# Shaping a minibinder against a Mut7-C RNAse domain

The binder covers a patch of the target where helices display aromatic rings and methionines, bordered by charged side chains and loops. The target is a Mut7-C RNAse domain-containing protein from Methanomicrobiales, and the binder has 87 residues. All structures and binding effects here are predictions from computed models, not measurements.

Target sequence: MSPRSTEQSPRRFLTDRMLGTLTRYLRFMGYDTMSANSLSPGNTREDTLLLDIASKDDRILLTRDRELARRGGAQAVYIASEDVMEQVRQVAPASGSSSPGSG

Starting binder sequence: SDEEEFFRELERKASPEILRRVRRFLRDSEDALRDEYRRGELSEEKFEKEVEQNADLIVEFLEERGIRIDKEKILRAVREIFRKVMQ

Co-folded model of the target and the binder:
Amino acid sequence: MSPRSTEQSPRRFLTDRMLGTLTRYLRFMGYDTMSANSLSPGNTREDTLLLDIASKDDRILLTRDRELARRGGAQAVYIASEDVMEQVRQVAPASGSSSPGSG
Amino acid sequence: SDEEEFFRELERKASPEILRRVRRFLRDSEDALRDEYRRGELSEEKFEKEVEQNADLIVEFLEERGIRIDKEKILRAVREIFRKVMQ
Repeated sequence: MSPRSTEQSPRRFLTDRMLGTLTRYLRFMGYDTMSANSLSPGNTREDTLLLDIASKDDRILLTRDRELARRGGAQAVYIASEDVMEQVRQVAPASGSSSPGSG
Repeated sequence: SDEEEFFRELERKASPEILRRVRRFLRDSEDALRDEYRRGELSEEKFEKEVEQNADLIVEFLEERGIRIDKEKILRAVREIFRKVMQ
């Protein structure tokens, strides 16, 4: 398996409805970020839809729902902090780069 | 005004692209706060938190690009812009 530290694609995100402020901040920082707020409300299968969109559209699902994040595995990140600046640091630790182990 | 002072300095120090990006961000934040205000969901505590967070993010964004503007100047500008939401 070859290292890929010399080539990076911008990370693309899908945020759940609870992460409106994070969505705006990630977009400001230049990340392509889709919001679940663009989907019809009241869909009892929304969690499955979000996972499907994330997979098919190659986006990292960001969610405050622990079970949804678990279901998403590598395609999802659980956002525990209520501090949006900590949320940003967790998923976008530095502009234009990606570091292993940064949260 | 505090808003004018900040944008005059930003225009002097930053590219037009960076200037447009910061203006867009603050407009989007203002719109989000206006929606919260109309729904009765914007407390004074939440308002001040949003001001601080927007200013912090702008400072970080600019510093990564080699641009230094005093955080207090940015805070005053952001607060002035966001206060229009409640008028």

Initially, the binder's Arg21, Val22 and Phe25 (helix 2) and Leu57, Ile58 and Phe61 (helix 3) surround target Phe28. Binder Phe25, Gln53 and Leu57 meet target Tyr25, while Asp28, Ala32 and Glu50 engage target Arg24.

Each variant alters the current lead, the best design so far. Numbers overlap between chains, so target residues are labelled as such; all others are the binder's.

## Phe25 to Tyr, Asp28 to Arg, Ser29 to Val, Arg65 to Ile

The predicted affinity of this variant falls far below that of the starting design. No reliable binding pose emerges. Phe25 had rested against target Tyr25 and Phe28, where a hydroxyl may be awkward to bury, and Arg28 could repel target Arg24. Neither effect is isolated.

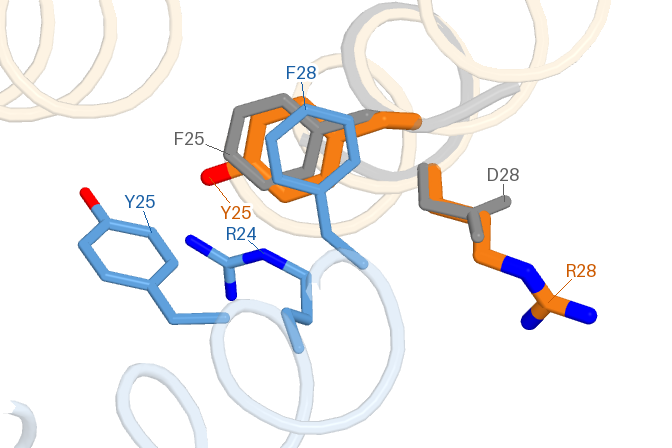
Phe25 to Tyr and Asp28 to Arg, laid onto the earlier pose near target Arg24, Tyr25 and Phe28, with old side chains gray, new ones orange and target residues blue. These views use one predicted model apiece and draw its polar contacts as dashes; the text counts only contacts that most of the models share.

## Asp28 to Phe, Asn54 to Pro, Leu57 to Ala, Glu64 to Leu

This sequence is expected to bind about as tightly as the starting design, which remains the lead. Position 28 still meets target Arg24, and Pro54, like asparagine, only grazes target Tyr25. Ala57 keeps both aromatic partners and adds target Met85, Leu64 reaches target Ala94, and Glu60 pairs with target Arg89. These additions may offset the smaller side chain at 57.

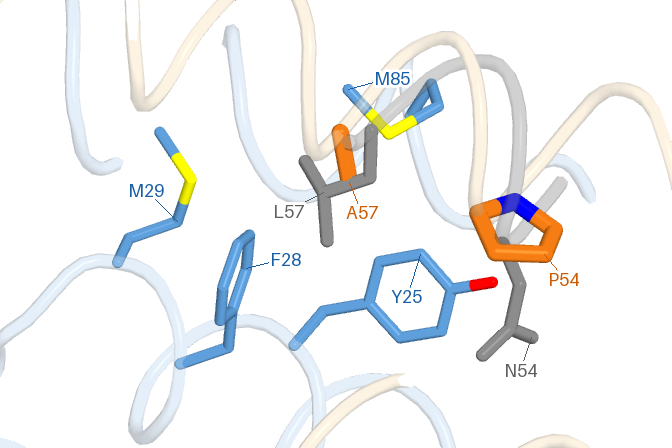
Leu57 to Ala and Asn54 to Pro, with target Tyr25, Phe28, Met29 and Met85.

## Phe25 to Ile, Ala32 to Asn, Glu50 to Leu, Ile58 to Phe

The predicted outcome is a large loss of affinity. The model cannot place this binder with confidence. Two side chains touching target Phe28, at 25 and 58, change shape, and Leu50 cannot keep the salt bridge to target Arg24. Any of these could contribute.

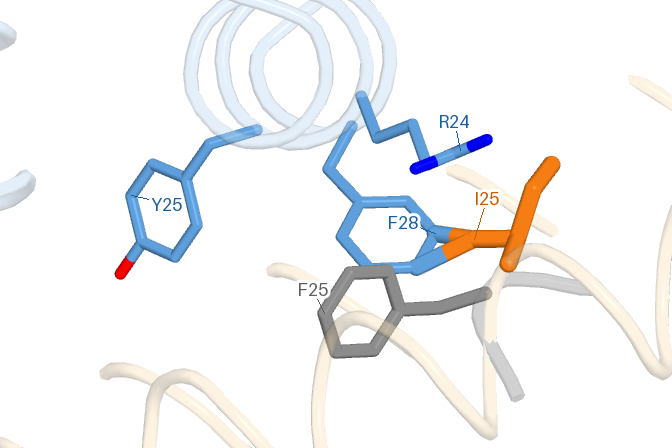
Phe25 to Ile, with target Arg24, Tyr25 and Phe28.

## Arg21 to Glu, Val22 to Leu, Asp28 to Leu, Gln53 to Lys

Modelled against the target, this variant loses much affinity. It has no dependable pose. Arg21 had donated a hydrogen bond to the backbone of target Phe28, which a glutamate side chain cannot do, although the other three substitutions also alter contact residues.

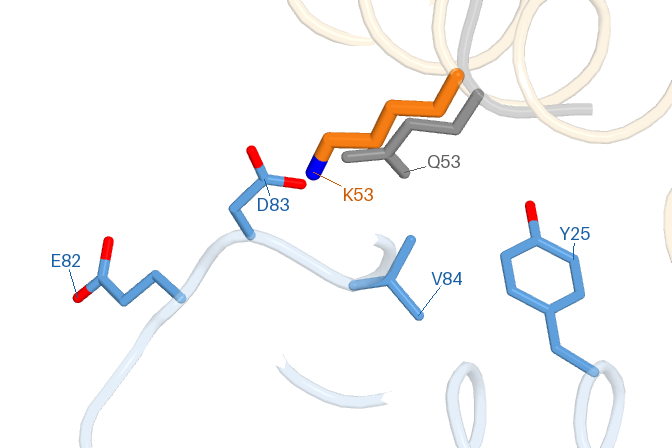
Gln53 to Lys, with target Tyr25, Glu82, Asp83 and Val84.

## Leu57 to Ile

The predicted affinity conferred by isoleucine exceeds that of the starting design, making this the current lead. Leucine in this helix 3 position touched target Tyr25 and Phe28; isoleucine also reaches target Met29, Met85 and Val88. Gln53 and Asn54 gain backbone hydrogen bonds with target Tyr25, and Asp56 settles against target Met85. The two side chains are isomers, so branching nearer the backbone probably suits this hydrophobic surface better.

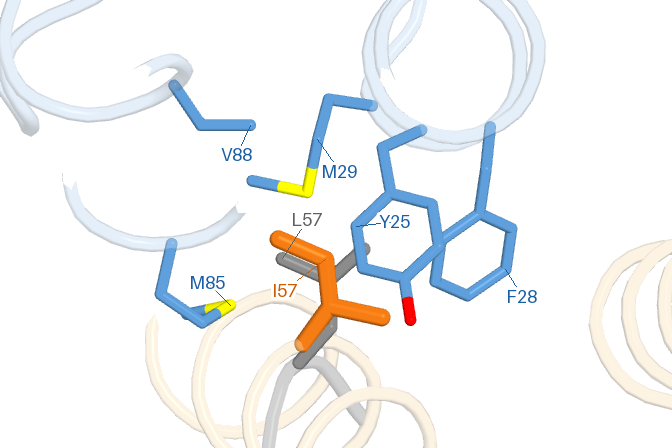
Leu57 to Ile, with target Tyr25, Phe28, Met29, Met85 and Val88.

## Arg21 to Lys, Arg65 to Lys

The sequence with both lysines is predicted to bind more loosely than the current lead. Lys21 still touches target Phe28 but loses the backbone hydrogen bond, and position 65 gives up a marginal contact with target Met29. Phe25, Gln53 and Asn54 lose interactions with target Tyr25, despite new polar links to target Thr21 and Arg24. Positive charge alone seems insufficient.

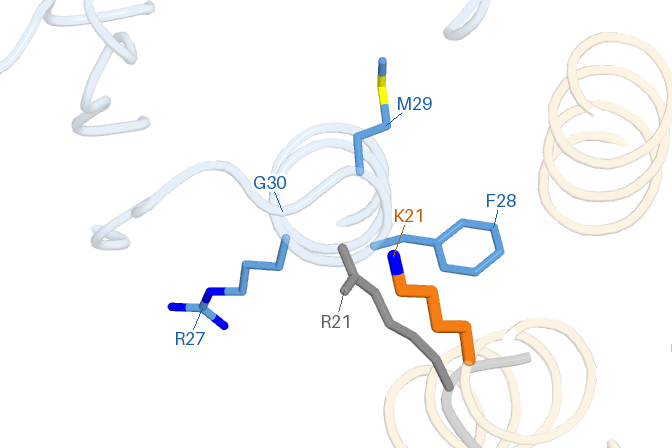
Arg21 to Lys, with target Arg27, Phe28, Met29 and Gly30.

## Glu50 to Met, Ile57 to Met, Ile58 to Val, Phe61 to Thr

The prediction here is a steep drop in affinity. Met57 retains only target Tyr25 and Met85, Val58 scarcely reaches target Phe28, and Thr61 loses target Met29. Hydrogen bonds to target Tyr25 also disappear. Position 50 has no stable contact before or after, so thinner packing along helix 3 is the likelier cause.

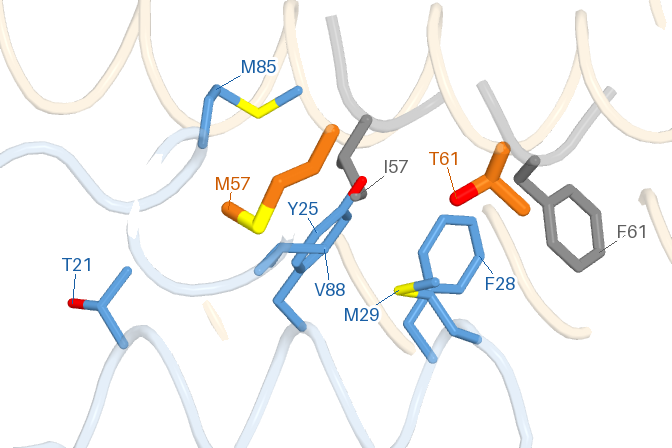
Ile57 to Met and Phe61 to Thr, with target Tyr25, Phe28, Met29 and Met85.

## Asp28 to Asn, Gln53 to Ala, Ile57 to Val, Ile58 to Val

Against the target, this variant shows a large computed loss in affinity. Ala53 keeps its backbone hydrogen bond but no longer reaches target Val84, Val57 loses target Val88, and Phe61 parts from target Met29. Shortening three side chains together may leave the interface underfilled.

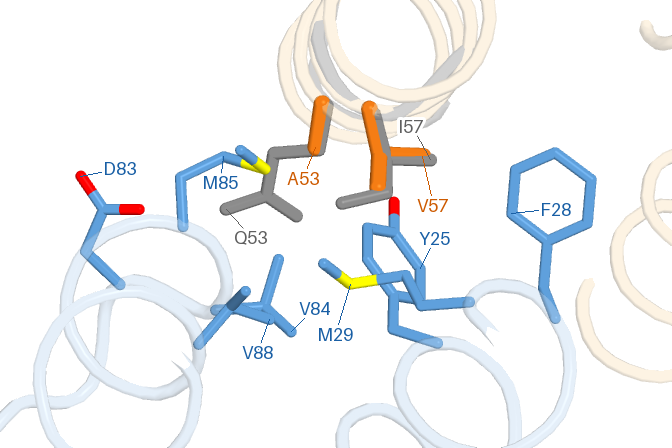
Ile57 to Val and Gln53 to Ala, with target Tyr25, Phe28, Val84 and Val88.

## Arg21 to Ile, Phe25 to Met

The affinity predicted for this pair trails far behind the current lead's. No convincing pose is found. The substitutions remove both the hydrogen bond donor for the backbone of target Phe28 and the ring that lay against target Arg24, Tyr25 and Phe28; their costs cannot be separated.

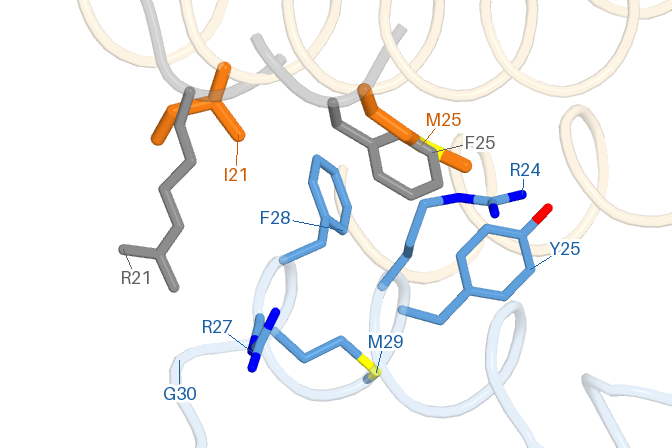
Phe25 to Met and Arg21 to Ile, with target Arg24, Tyr25 and Phe28.

## Glu60 to Asp

With aspartate here, the binder is expected to hold the target less tightly. Glu60, on helix 3, formed a salt bridge with target Arg89. Asp60, one carbon shorter, only brushes target Met85, and Phe61 loses target Met29. A charge left without its partner beside hydrophobic residues may be the problem.

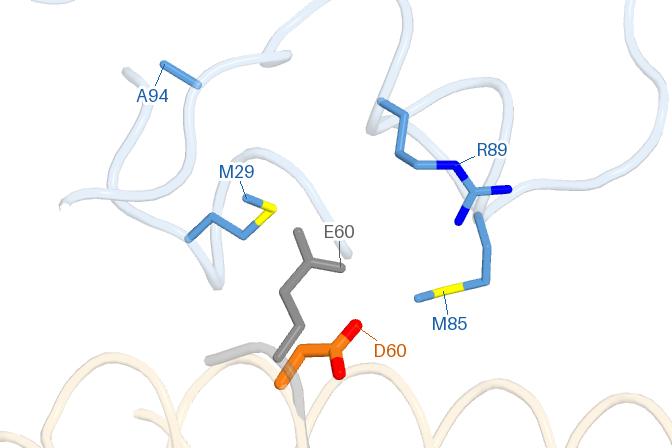
Glu60 to Asp, with target Met29, Met85, Arg89 and Ala94.

## Arg21 to Ser

The predicted result is a major loss of affinity. Serine still touches target Phe28 but makes no hydrogen bond to its backbone. The binder shifts, trading interactions with target Tyr25 for links to target Thr21 and Arg24, much as in the lysine variant. This single substitution suggests that arginine's long reach and guanidinium group hold the binder in register.

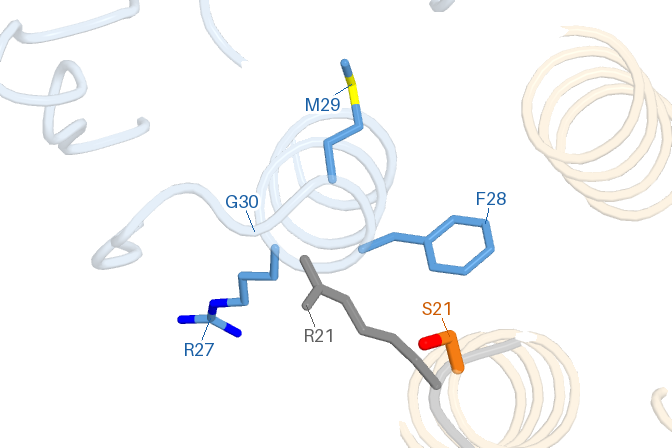
Arg21 to Ser, with target Arg27, Phe28, Met29 and Gly30.

## Arg21 to Ile, Asp28 to Glu, Ile57 to Phe, Glu64 to Ala

Modelled with the target, this variant suffers a large loss in affinity. Its pose is uncertain. Removing Arg21 could be enough, and a ring at 57 may crowd the surface that isoleucine fitted. Asp28 and Glu64 had made only glancing contacts.

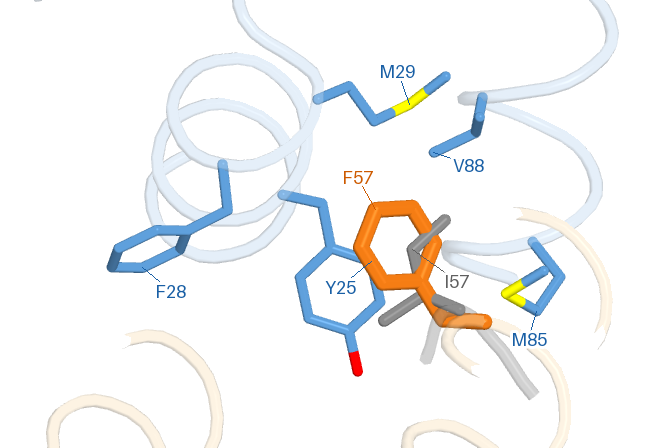
Ile57 to Phe, with target Tyr25, Phe28, Met29, Met85 and Val88.

## Ile57 to Trp

Tryptophan confers a predicted affinity far below the current lead's. It touches target Tyr25, Val84 and Met85 but abandons target Phe28, Met29 and Val88. Gln53 and Asn54 lose their backbone hydrogen bonds with target Tyr25. The indole is probably too bulky to sit where isoleucine did.

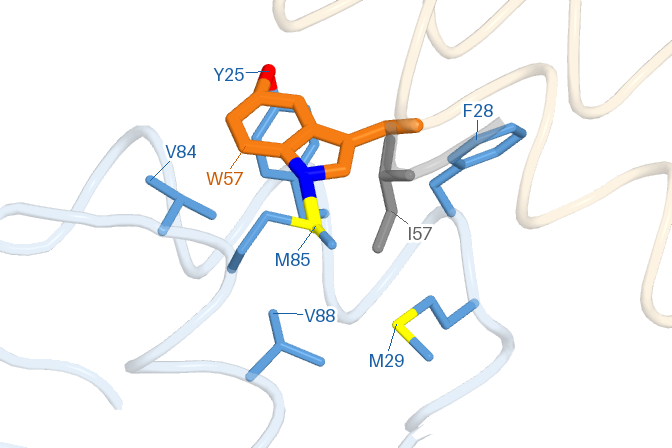
Ile57 to Trp, with target Tyr25, Phe28, Met29, Val84 and Met85.

## Asp28 to Glu, Phe61 to Val

This sequence is predicted to bind more tightly and becomes the current lead, keeping Ile57. Glu28 grazes target Arg24 as aspartate did, and Val61 meets target Phe28 and Met29 as phenylalanine did. The contacts do not explain the gain, though they show that 61 needs no ring to reach these partners.

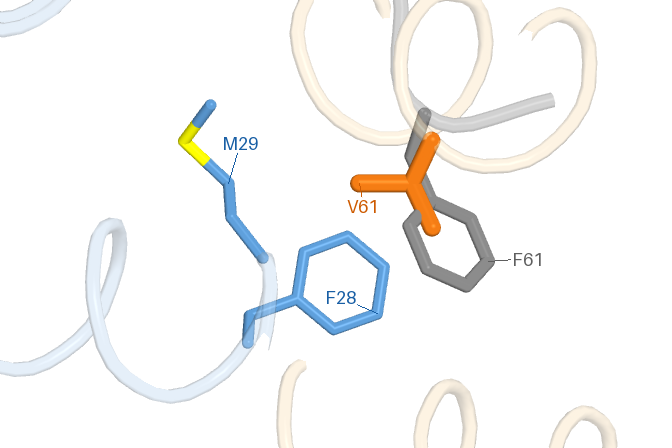
Phe61 to Val, with target Phe28 and Met29.

## Glu17 to Arg, Val22 to Thr, Gln53 to Asn, Glu60 to Leu

The predicted outcome is a gain of affinity, and all four substitutions enter the current lead. Position 17, previously without a stable partner, now hydrogen bonds to the backbone of target Gly103. Thr22 preserves contact with target Phe28. Asn53 still lies against target Tyr25, Val84 and Met85 but drops a hydrogen bond to target Asp83.

Leu60 gives up the salt bridge to target Arg89 and lightly touches target Met29. That bridge is thus dispensable in this combination, perhaps because leucine, unlike aspartate, leaves no unpaired charge. No single substitution can take the credit.

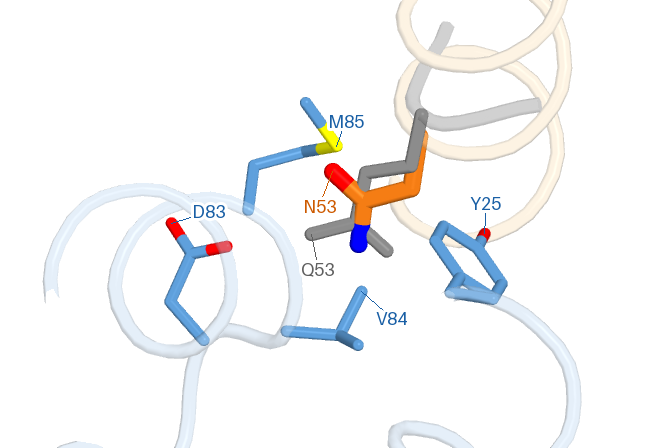
Gln53 to Asn, with target Tyr25, Asp83, Val84 and Met85.

## Val61 to Met

Modelled against the target, this variant shows essentially no change in affinity, so Val61 stays. Methionine keeps target Phe28 and Met29 as the pose shifts. Gains, including a salt bridge from Glu28 to target Arg24, apparently balance the loss of Thr22's contact with target Phe28 and Asn54's backbone hydrogen bond with target Tyr25.

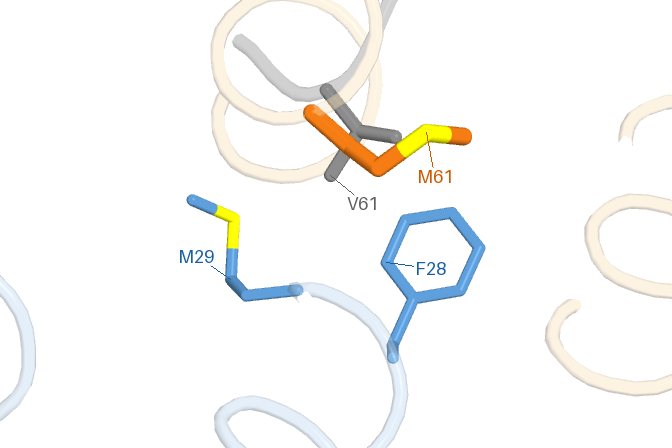
Val61 to Met, with target Phe28 and Met29.

## The final design

The best design carries Glu17 to Arg, Val22 to Thr, Asp28 to Glu, Gln53 to Asn, Leu57 to Ile, Glu60 to Leu and Phe61 to Val. Its interface is confidently modelled, and its predicted affinity far exceeds the starting design's.

Final binder sequence: SDEEEFFRELERKASPRILRRTRRFLRESEDALRDEYRRGELSEEKFEKEVENNADIIVLVLEERGIRIDKEKILRAVREIFRKVMQ

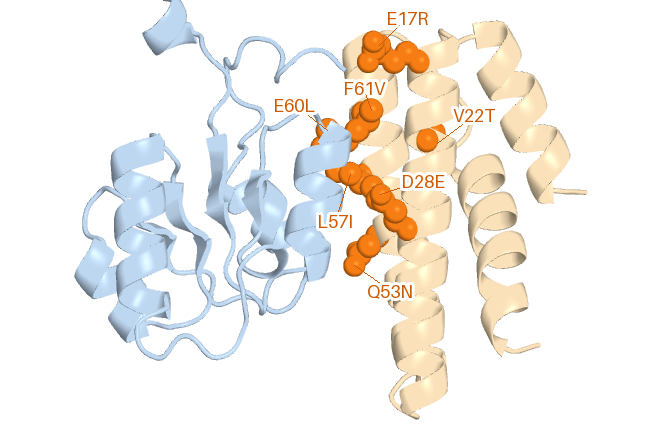
The final complex, with the target pale blue, the binder pale orange and side chains that differ from the start as orange spheres.

## What this target wants from a binder

The predictions favor close hydrophobic packing around target Tyr25, Phe28, Met29 and Met85. The clearest preferences are isoleucine at 57, contacting all four, and arginine at 21, hydrogen bonding to the backbone of target Phe28. Phe25 and Ile58 look worth keeping, although they were changed only alongside other residues. Position 61 accepts hydrophobic side chains such as valine or methionine.

Around this core, the favored model has Asn53 and Asn54 against target Tyr25, Arg17 reaching target Gly103, Glu28 beside target Arg24, and Lys49 paired with target Asp83. Their individual contributions remain untested.

The predictions argue against replacing Arg21, putting a bulky ring at 57, shortening several helix 3 contact residues together, or placing aspartate at 60. Extra polar links to target Arg24 do not appear to compensate for losing the hold on target Tyr25 and Phe28.